# Shaping a helical minibinder against an Orientia START domain

The starting design is a 75-residue minibinder with three helices, the first lying across the middle of its binding site. Its target is the coenzyme Q-binding protein COQ10 START domain-containing protein from Orientia. Every structure and every effect on binding described here comes from computation, not experiment.

Target sequence: MLFFNKAKILPYSAKHLYQLVLDIESYPQFIPYCSAAEIVKKNHELIVADLTVKFGLCYDKYRSLVMPQCNGKDYSIIVKSTEGPILYLSNIWKFQSHEQNTLVTLDLKFTLKSIILEKILKLVADDVACKTMTAFENRAKKIYGKTF

Starting binder: GEEVEEENFSEEEKEFVFIFKLAALANGLTDAESLQALFEKFVEIIEETGDPEEAEEAIKALENAVNYVISKVEQ

Structure prediction before any mutation:
């Protein structure tokens, strides 16, 4: 089992950043290569979402279980894949208030059969997590960058 | 079209298809030349990491995966 994390302090409230990540249907507007996002099922404990990714002329669909959590003034979102070739791929977003800002963390864990594949995936996943944080940071700046 | 077919790949080949697509998407690589360059980077990592016999097997699986991915981009 392989773990890695990415963390950044962002100048927005924990609630706003949490809501931004939960706004899954908006992902095609700012997540590169995301061509569609659909909410299949939703209640207060669980969101089932399908994301469509375009690669050349191919469209791949990935189903995720999204479990939002709120504990006091801190927020988290647990995301688990339901399908795919990689065993036990999951991620956890955490949003922790830090003075006037928020500490955002993204933890990934996954398991592969091959140690070689795990090392490659760790490098790829670090790059993906970094770019994911950047995409959400840019979106947050666009939506929340002006205060009234 | 609407045809998206799974290849009858081994589990390792399917894992390489997924990981290679993920790396390509993260870096905005969408043409065969840039995907070939990415393949070469994966080969370097494999050769540095595994013993020679394991590396040879992994590179063969990676080659099959990358050829499949490139064929999908060119169609």
């Amino acid at each position: 089992m392989l773990f890695f994390n990415k963390a950044k302090i962002l100048p927005y409230s924990a609630k706003h950043l949490y809501q931004l990540v939960l706004d899954i249907e908006s992902y095609p507007q700012f997540i590169p290569y995301c061509s569609a996002a659909e909410i299949v099922k939703k209640n207060h404990e669980l969101i089932v979402a399908d994301l469509t990714v375009k690669f050349g002329l191919c469209y791949d669909k990935y189903r995720s279980l999204v479990m939002p959590q709120c504990n006091g003034k801190d927020y988290s979102i647990i995301v688990k894949s339901t399908e795919g070739p990689i065993l036990y791929l999951s991620n956890i977003w955490k949003f922790q208030s830090h003075e006037q800002n928020t500490l955002v963390t993204l933890d990934l864990k996954f398991t592969l059969k091959s140690i070689i594949l795990e090392k490659i995936l760790k490098l790829v996943a670090d790059d993906v997590a970094c770019k994911t944080m950047t995409a959400f940071e840019n979106r947050a700046k666009k939506i929340y960058g002006k205060t009234f | 079209g609407e045809e998206v077919e799974e290849e009858n790949f081994s589990e390792e080949e399917k894992e390489f298809v997924f990981i290679f697509k993920l790396a390509a998407l993260a870096n905005g690589l969408t043409d065969a030349e840039s995907l070939q360059a990415l393949f070469e980077k994966f080969v370097e990592i494999i050769e540095e990491t595994g013993d020679p016999e394991e590396a040879e097997e992994a590179i063969k699986a990676l080659e099959n995966a990358v050829n499949y991915v490139i064929s999908k981009v060119e169609q």

Binder helices 1 and 2 rest against a largely hydrophobic helical stretch of the target, from I116 to K131. All three binder helices also gather around target F55, on a strand, and binder K21 forms a salt bridge with target D60 nearby. Each candidate makes one substitution in the parent, the best design so far, and is compared with it.

## The binder's two ends

Is complex formation favoured or disfavoured by G1H? Neither, the prediction says. Binder position 1 sits in a loop, where neither glycine nor histidine keeps in touch with the target. The parent stays.

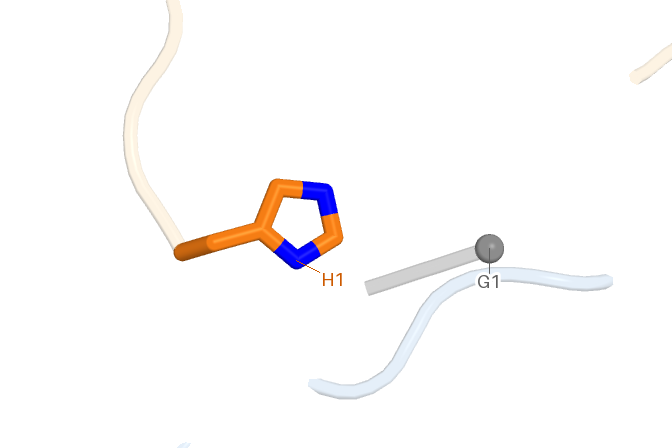
G1H with the old binder overlaid on the new pose, the old residue in gray and the new in orange; target residues, blue in these close-ups, are too distant to appear. In every panel, a dashed line is a polar contact in that particular model; only those that persist from model to model count as bonds in the text.

Is the V4L variant a weaker or stronger partner? Apparently neither, as modelled. Leucine adds a carbon in the same loop but, like valine, finds no lasting hold on the target. It is not kept.

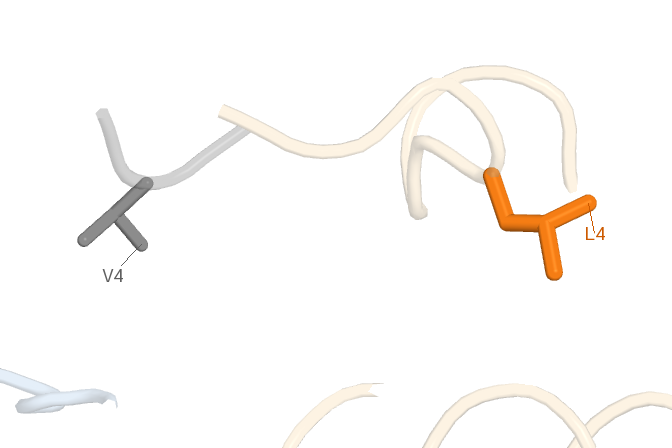
V4L with the old binder overlaid on the new pose, and no target residue near enough to draw.

Is V73L bad news for binding? No, the predicted news is neutral. Near the end of helix 3, either aliphatic side chain can lie against target F55. Binder L35 loses touch with that ring in this candidate, and the parent keeps valine.

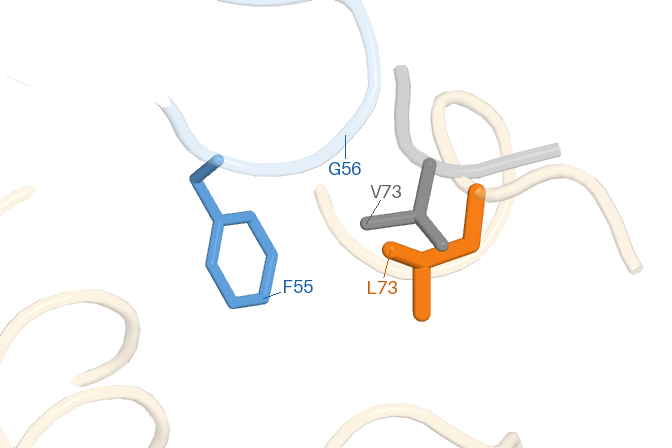
V73L beside target F55 and G56.

Does Q75T do anything to binding? Not really, by the computation. The binder's last residue only grazes target L57, as glutamine or threonine. Elsewhere, binder E11 reaches target K113 and binder N27 loses its hydrogen bond to target D127. The parent is unchanged.

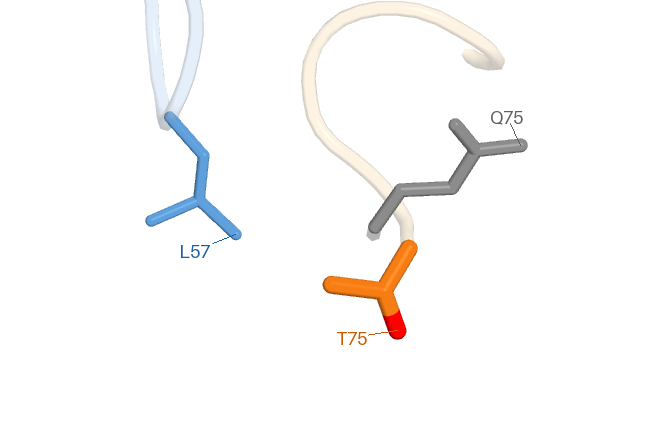
Q75T beside target L57.

## Along the target's helical stretch

Is complex formation favoured or disfavoured by E15Q? Favoured, according to the prediction. In helix 1, glutamate lies against target L112 and L117. Glutamine keeps those contacts, adds P85 and K113, and hydrogen-bonds to the backbone of both these loop residues.

An amide can donate hydrogen bonds to backbone carbonyls, which a charged carboxylate cannot, and it is easier to bury beside leucines. Either could explain the gain. This candidate becomes the parent.

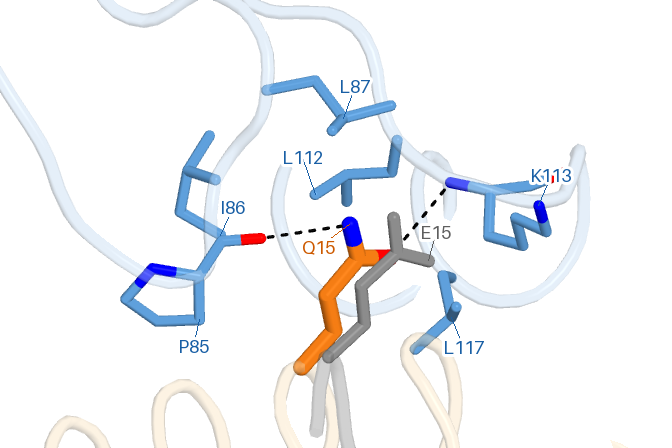
E15Q among target P85, I86, L87, L112, K113 and L117.

Is the L22A variant a weaker or stronger partner? Neither, it appears from the model. Leucine, in helix 1, presses against target V124 and V128, which alanine hardly reaches. However, binder I19, A26 and I45 pick up contacts with target I86, V128 and I120 respectively. These may offset both the smaller side chain and the loss of Q15's bond to target K113. Leucine stays.

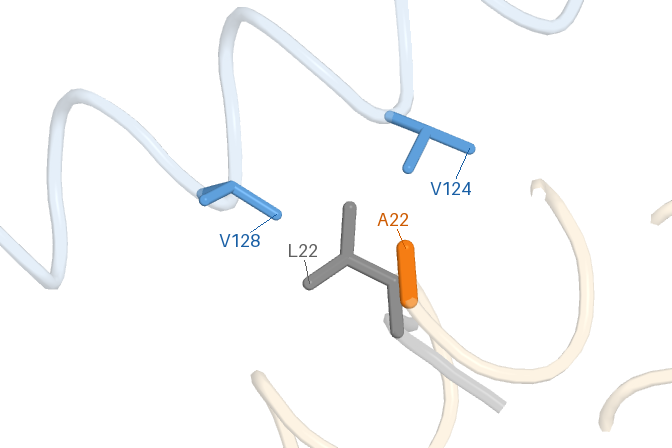
L22A opposite target V124 and V128.

Is F42V bad news for binding? Yes, predicted binding suffers. From helix 2, phenylalanine spans target I120 and V124, while valine reaches only I120. The shorter, branched side chain probably covers this greasy surface less well, and it is also less at home in a helix. The parent keeps F42.

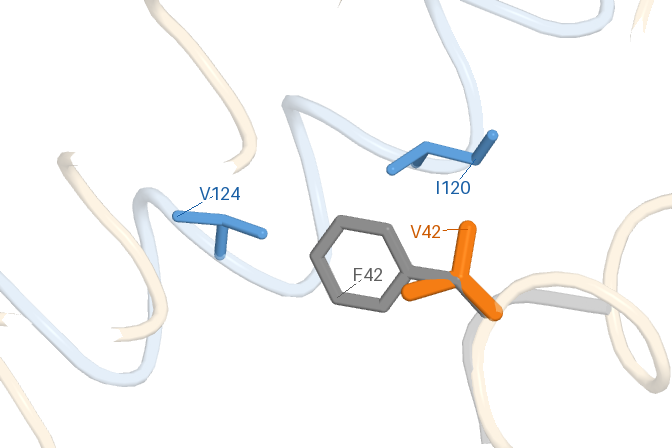
F42V beside target I120 and V124.

Does A26D do anything to binding? Yes, it is predicted to strengthen it. Alanine, late in helix 1, hydrogen-bonds to target K131 through its backbone. Aspartate preserves that bond, adds a salt bridge to the same lysine, and lies against target D127, V128 and K131.

There are possible costs. Target D127 puts a like charge close by, binder N27 gives up its bond to K131, and binder I19 and L25 lose touch with target V124 and V53 respectively. The new charge pair seems to outweigh them, and D26 joins Q15 in the parent.

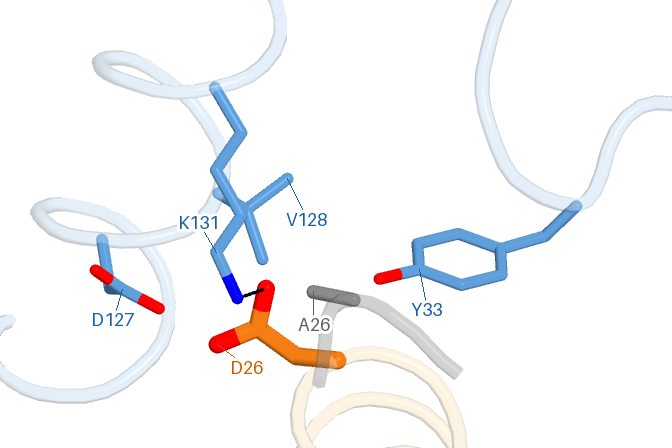
A26D with target Y33, D127, V128 and K131.

Is complex formation favoured or disfavoured by L22K? Strongly disfavoured, in the prediction. Lysine trades leucine's contact with target V124 for A125 while keeping V128, and binder D26 loses touch with target D127 and V128. Since alanine is tolerated here, lost leucine packing is an unlikely explanation by itself. More probably, the trouble is a charge placed among nonpolar residues with no partner. The substitution is dropped.

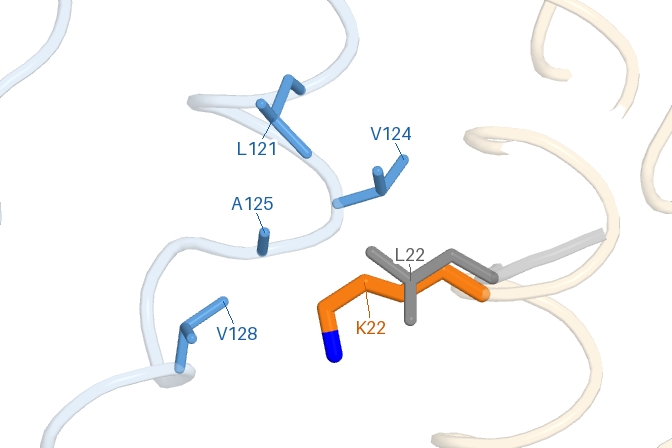
L22K among target L121, V124, A125 and V128.

Is the A23H variant a weaker or stronger partner? Stronger, the model suggests. Alanine at this helix 1 position touches only target V124. Histidine extends to L123 as well and hydrogen-bonds to the backbone of I120. Its ring offers both a flat packing surface and polar nitrogens, which plausibly suits this spot.

Nearby, binder I19 gains contact with target L117 and I120, and D26 with V124. Binder Q15 loses its bond to target P85, and D26 packs less against K131, though the salt bridge survives. The parent now carries Q15, H23 and D26.

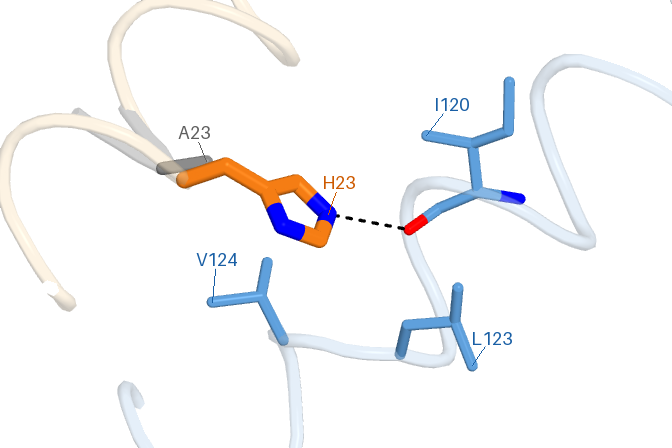
A23H against target I120, L123 and V124.

Is F42Y bad news for binding? No, it is computed to be neutral. Tyrosine keeps phenylalanine's contact with target I120 and adds L123. Binder D26 settles back against target K131, while H23 loses its bond to I120. Taken with the valine result, this suggests that a large aromatic ring is what serves position 42. The parent retains phenylalanine.

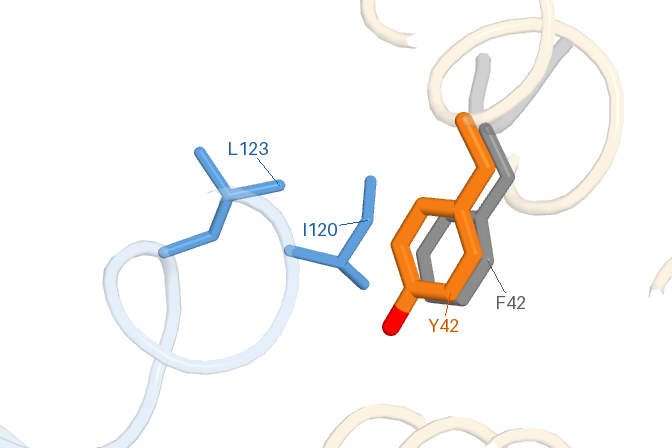
F42Y beside target I120 and L123.

## The strands, loops and nearby surfaces

Does F18M do anything to binding? Not really, as predicted. From helix 1, phenylalanine touches target Y62 on a strand and P85 and I86 in a loop. Methionine lets go of Y62 but holds the loop, so a flexible hydrophobic side chain seems sufficient. F18 remains.

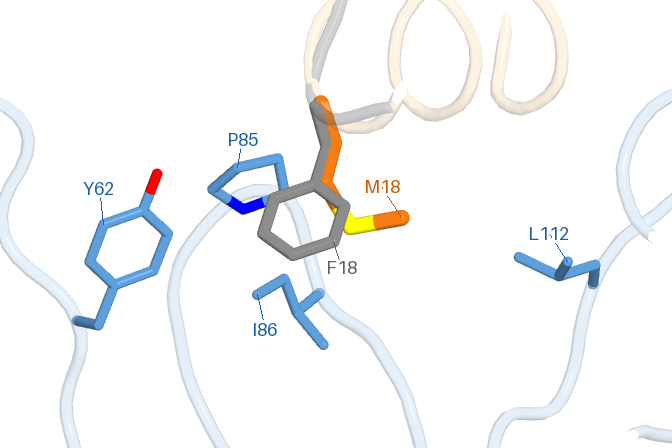
F18M near target Y62, P85, I86 and L112.

Is complex formation favoured or disfavoured by E2N? Neither; modelled formation is essentially unaffected. The substitution removes a charge from the binder's opening loop, where neither side chain consistently meets the target. It is not carried forward.

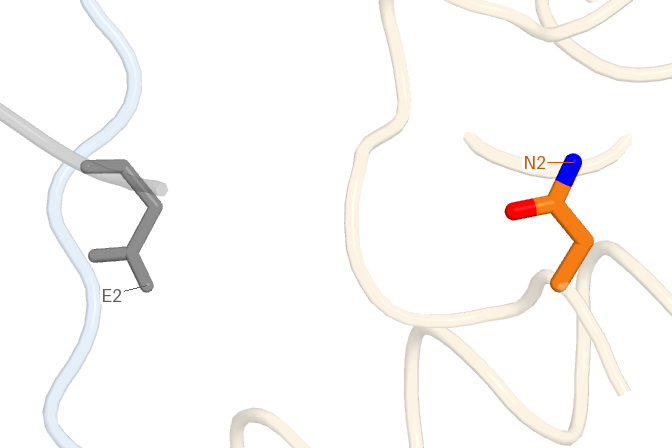
E2N with the old binder overlaid on the new pose, and no target residue within drawing range.

Is the K72V variant a weaker or stronger partner? Apparently neither, in the computation. Lysine in helix 3 leans on target C58, and the short, uncharged valine does the same. The charge seems dispensable, and the parent stays.

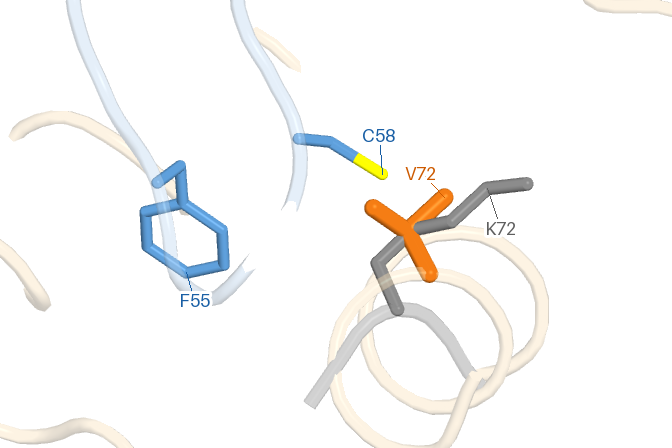
K72V near target F55 and C58.

Is K72R bad news for binding? No, the prediction is neutral. Arginine keeps the positive charge and the contact with target C58, but its guanidinium group finds no new partner. Lysine is retained.

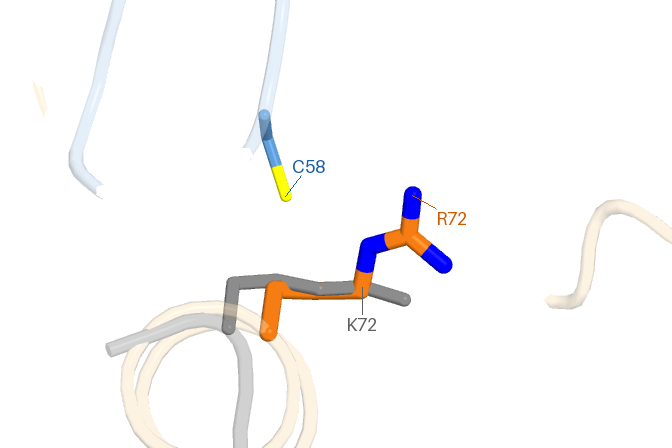
K72R beside target C58.

Does L22W do anything to binding? Yes, it weakens it in the prediction. Tryptophan keeps leucine's contacts with target V124 and V128, reaches V53 and Y62, and hydrogen-bonds to Y62. Binder Q15 also regains its bond to target P85, while binder I45 loses target L123.

These mostly richer contacts do not explain the decline. One possibility is that the bulky indole crowds a space that suits leucine or alanine. L22 stays.

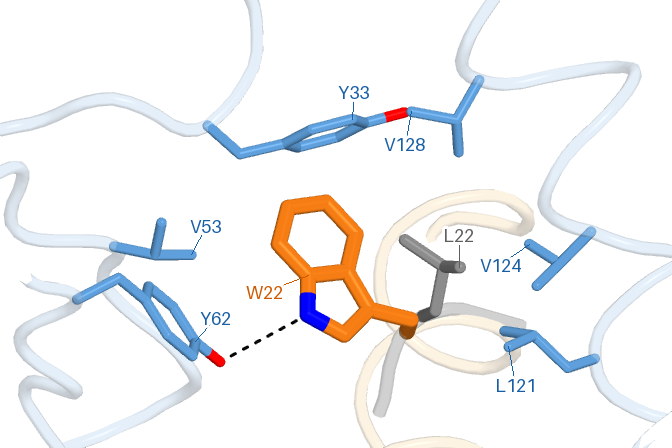
L22W among target Y33, V53, Y62, L121, V124 and V128.

Is complex formation favoured or disfavoured by A58E? Neither, by the model. Alanine in helix 3 touches target I116, and glutamate does too, without forming a salt bridge. Binder I45 loses contact with target L123, and the parent is unchanged.

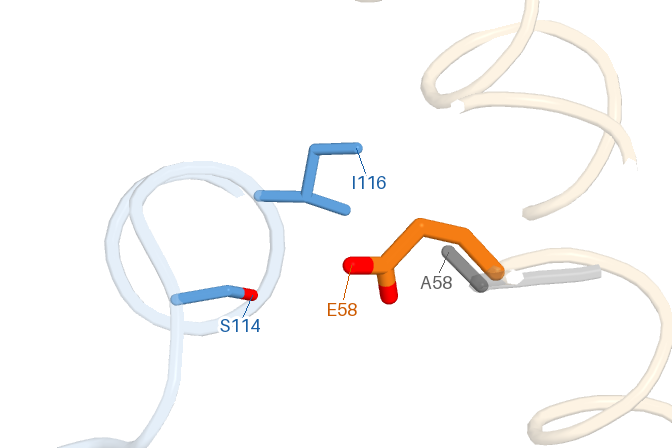
A58E near target S114 and I116.

## The assembled interface

The best design overall is E15Q/A23H/A26D, with all three substitutions in helix 1. It is predicted to bind far better than the starting design, and its modelled interface is a confident one.

Final binder: GEEVEEENFSEEEKQFVFIFKLHALDNGLTDAESLQALFEKFVEIIEETGDPEEAEEAIKALENAVNYVISKVEQ

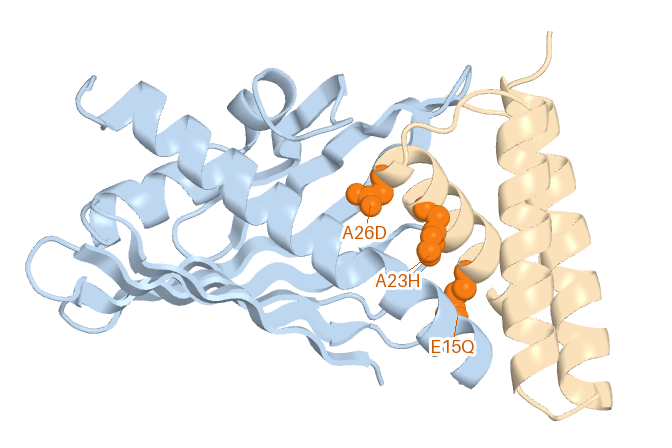
The whole final complex, with the target in pale blue, the binder in pale orange and the side chains that differ from the start as orange spheres.

## What this target wants

The predictions favour a hydrophobic centre bordered by well-placed polar groups. Binder F16, I19, L22, F42, I45 and I46 cover the target's helical stretch from I116 to V128, while A24, L25, L35, V69 and V73 surround target F55 beside the K21–D60 salt bridge. Most of these positions are never varied, so their roles rest on modelled contacts alone.

Along helix 1, the predictions favour a neutral amide at 15 for the backbone near target K113, histidine at 23 against target I120, L123 and V124, and aspartate at 26 to pair with target K131. Position 22 does best small or medium-sized and nonpolar, position 42 aromatic, and position 18 accepts phenylalanine or methionine.

The substitutions to avoid are lysine above all at 22, tryptophan there too, and valine at 42. Those tried at the binder's ends and at 58, 72 and 73 leave predicted binding about where it was.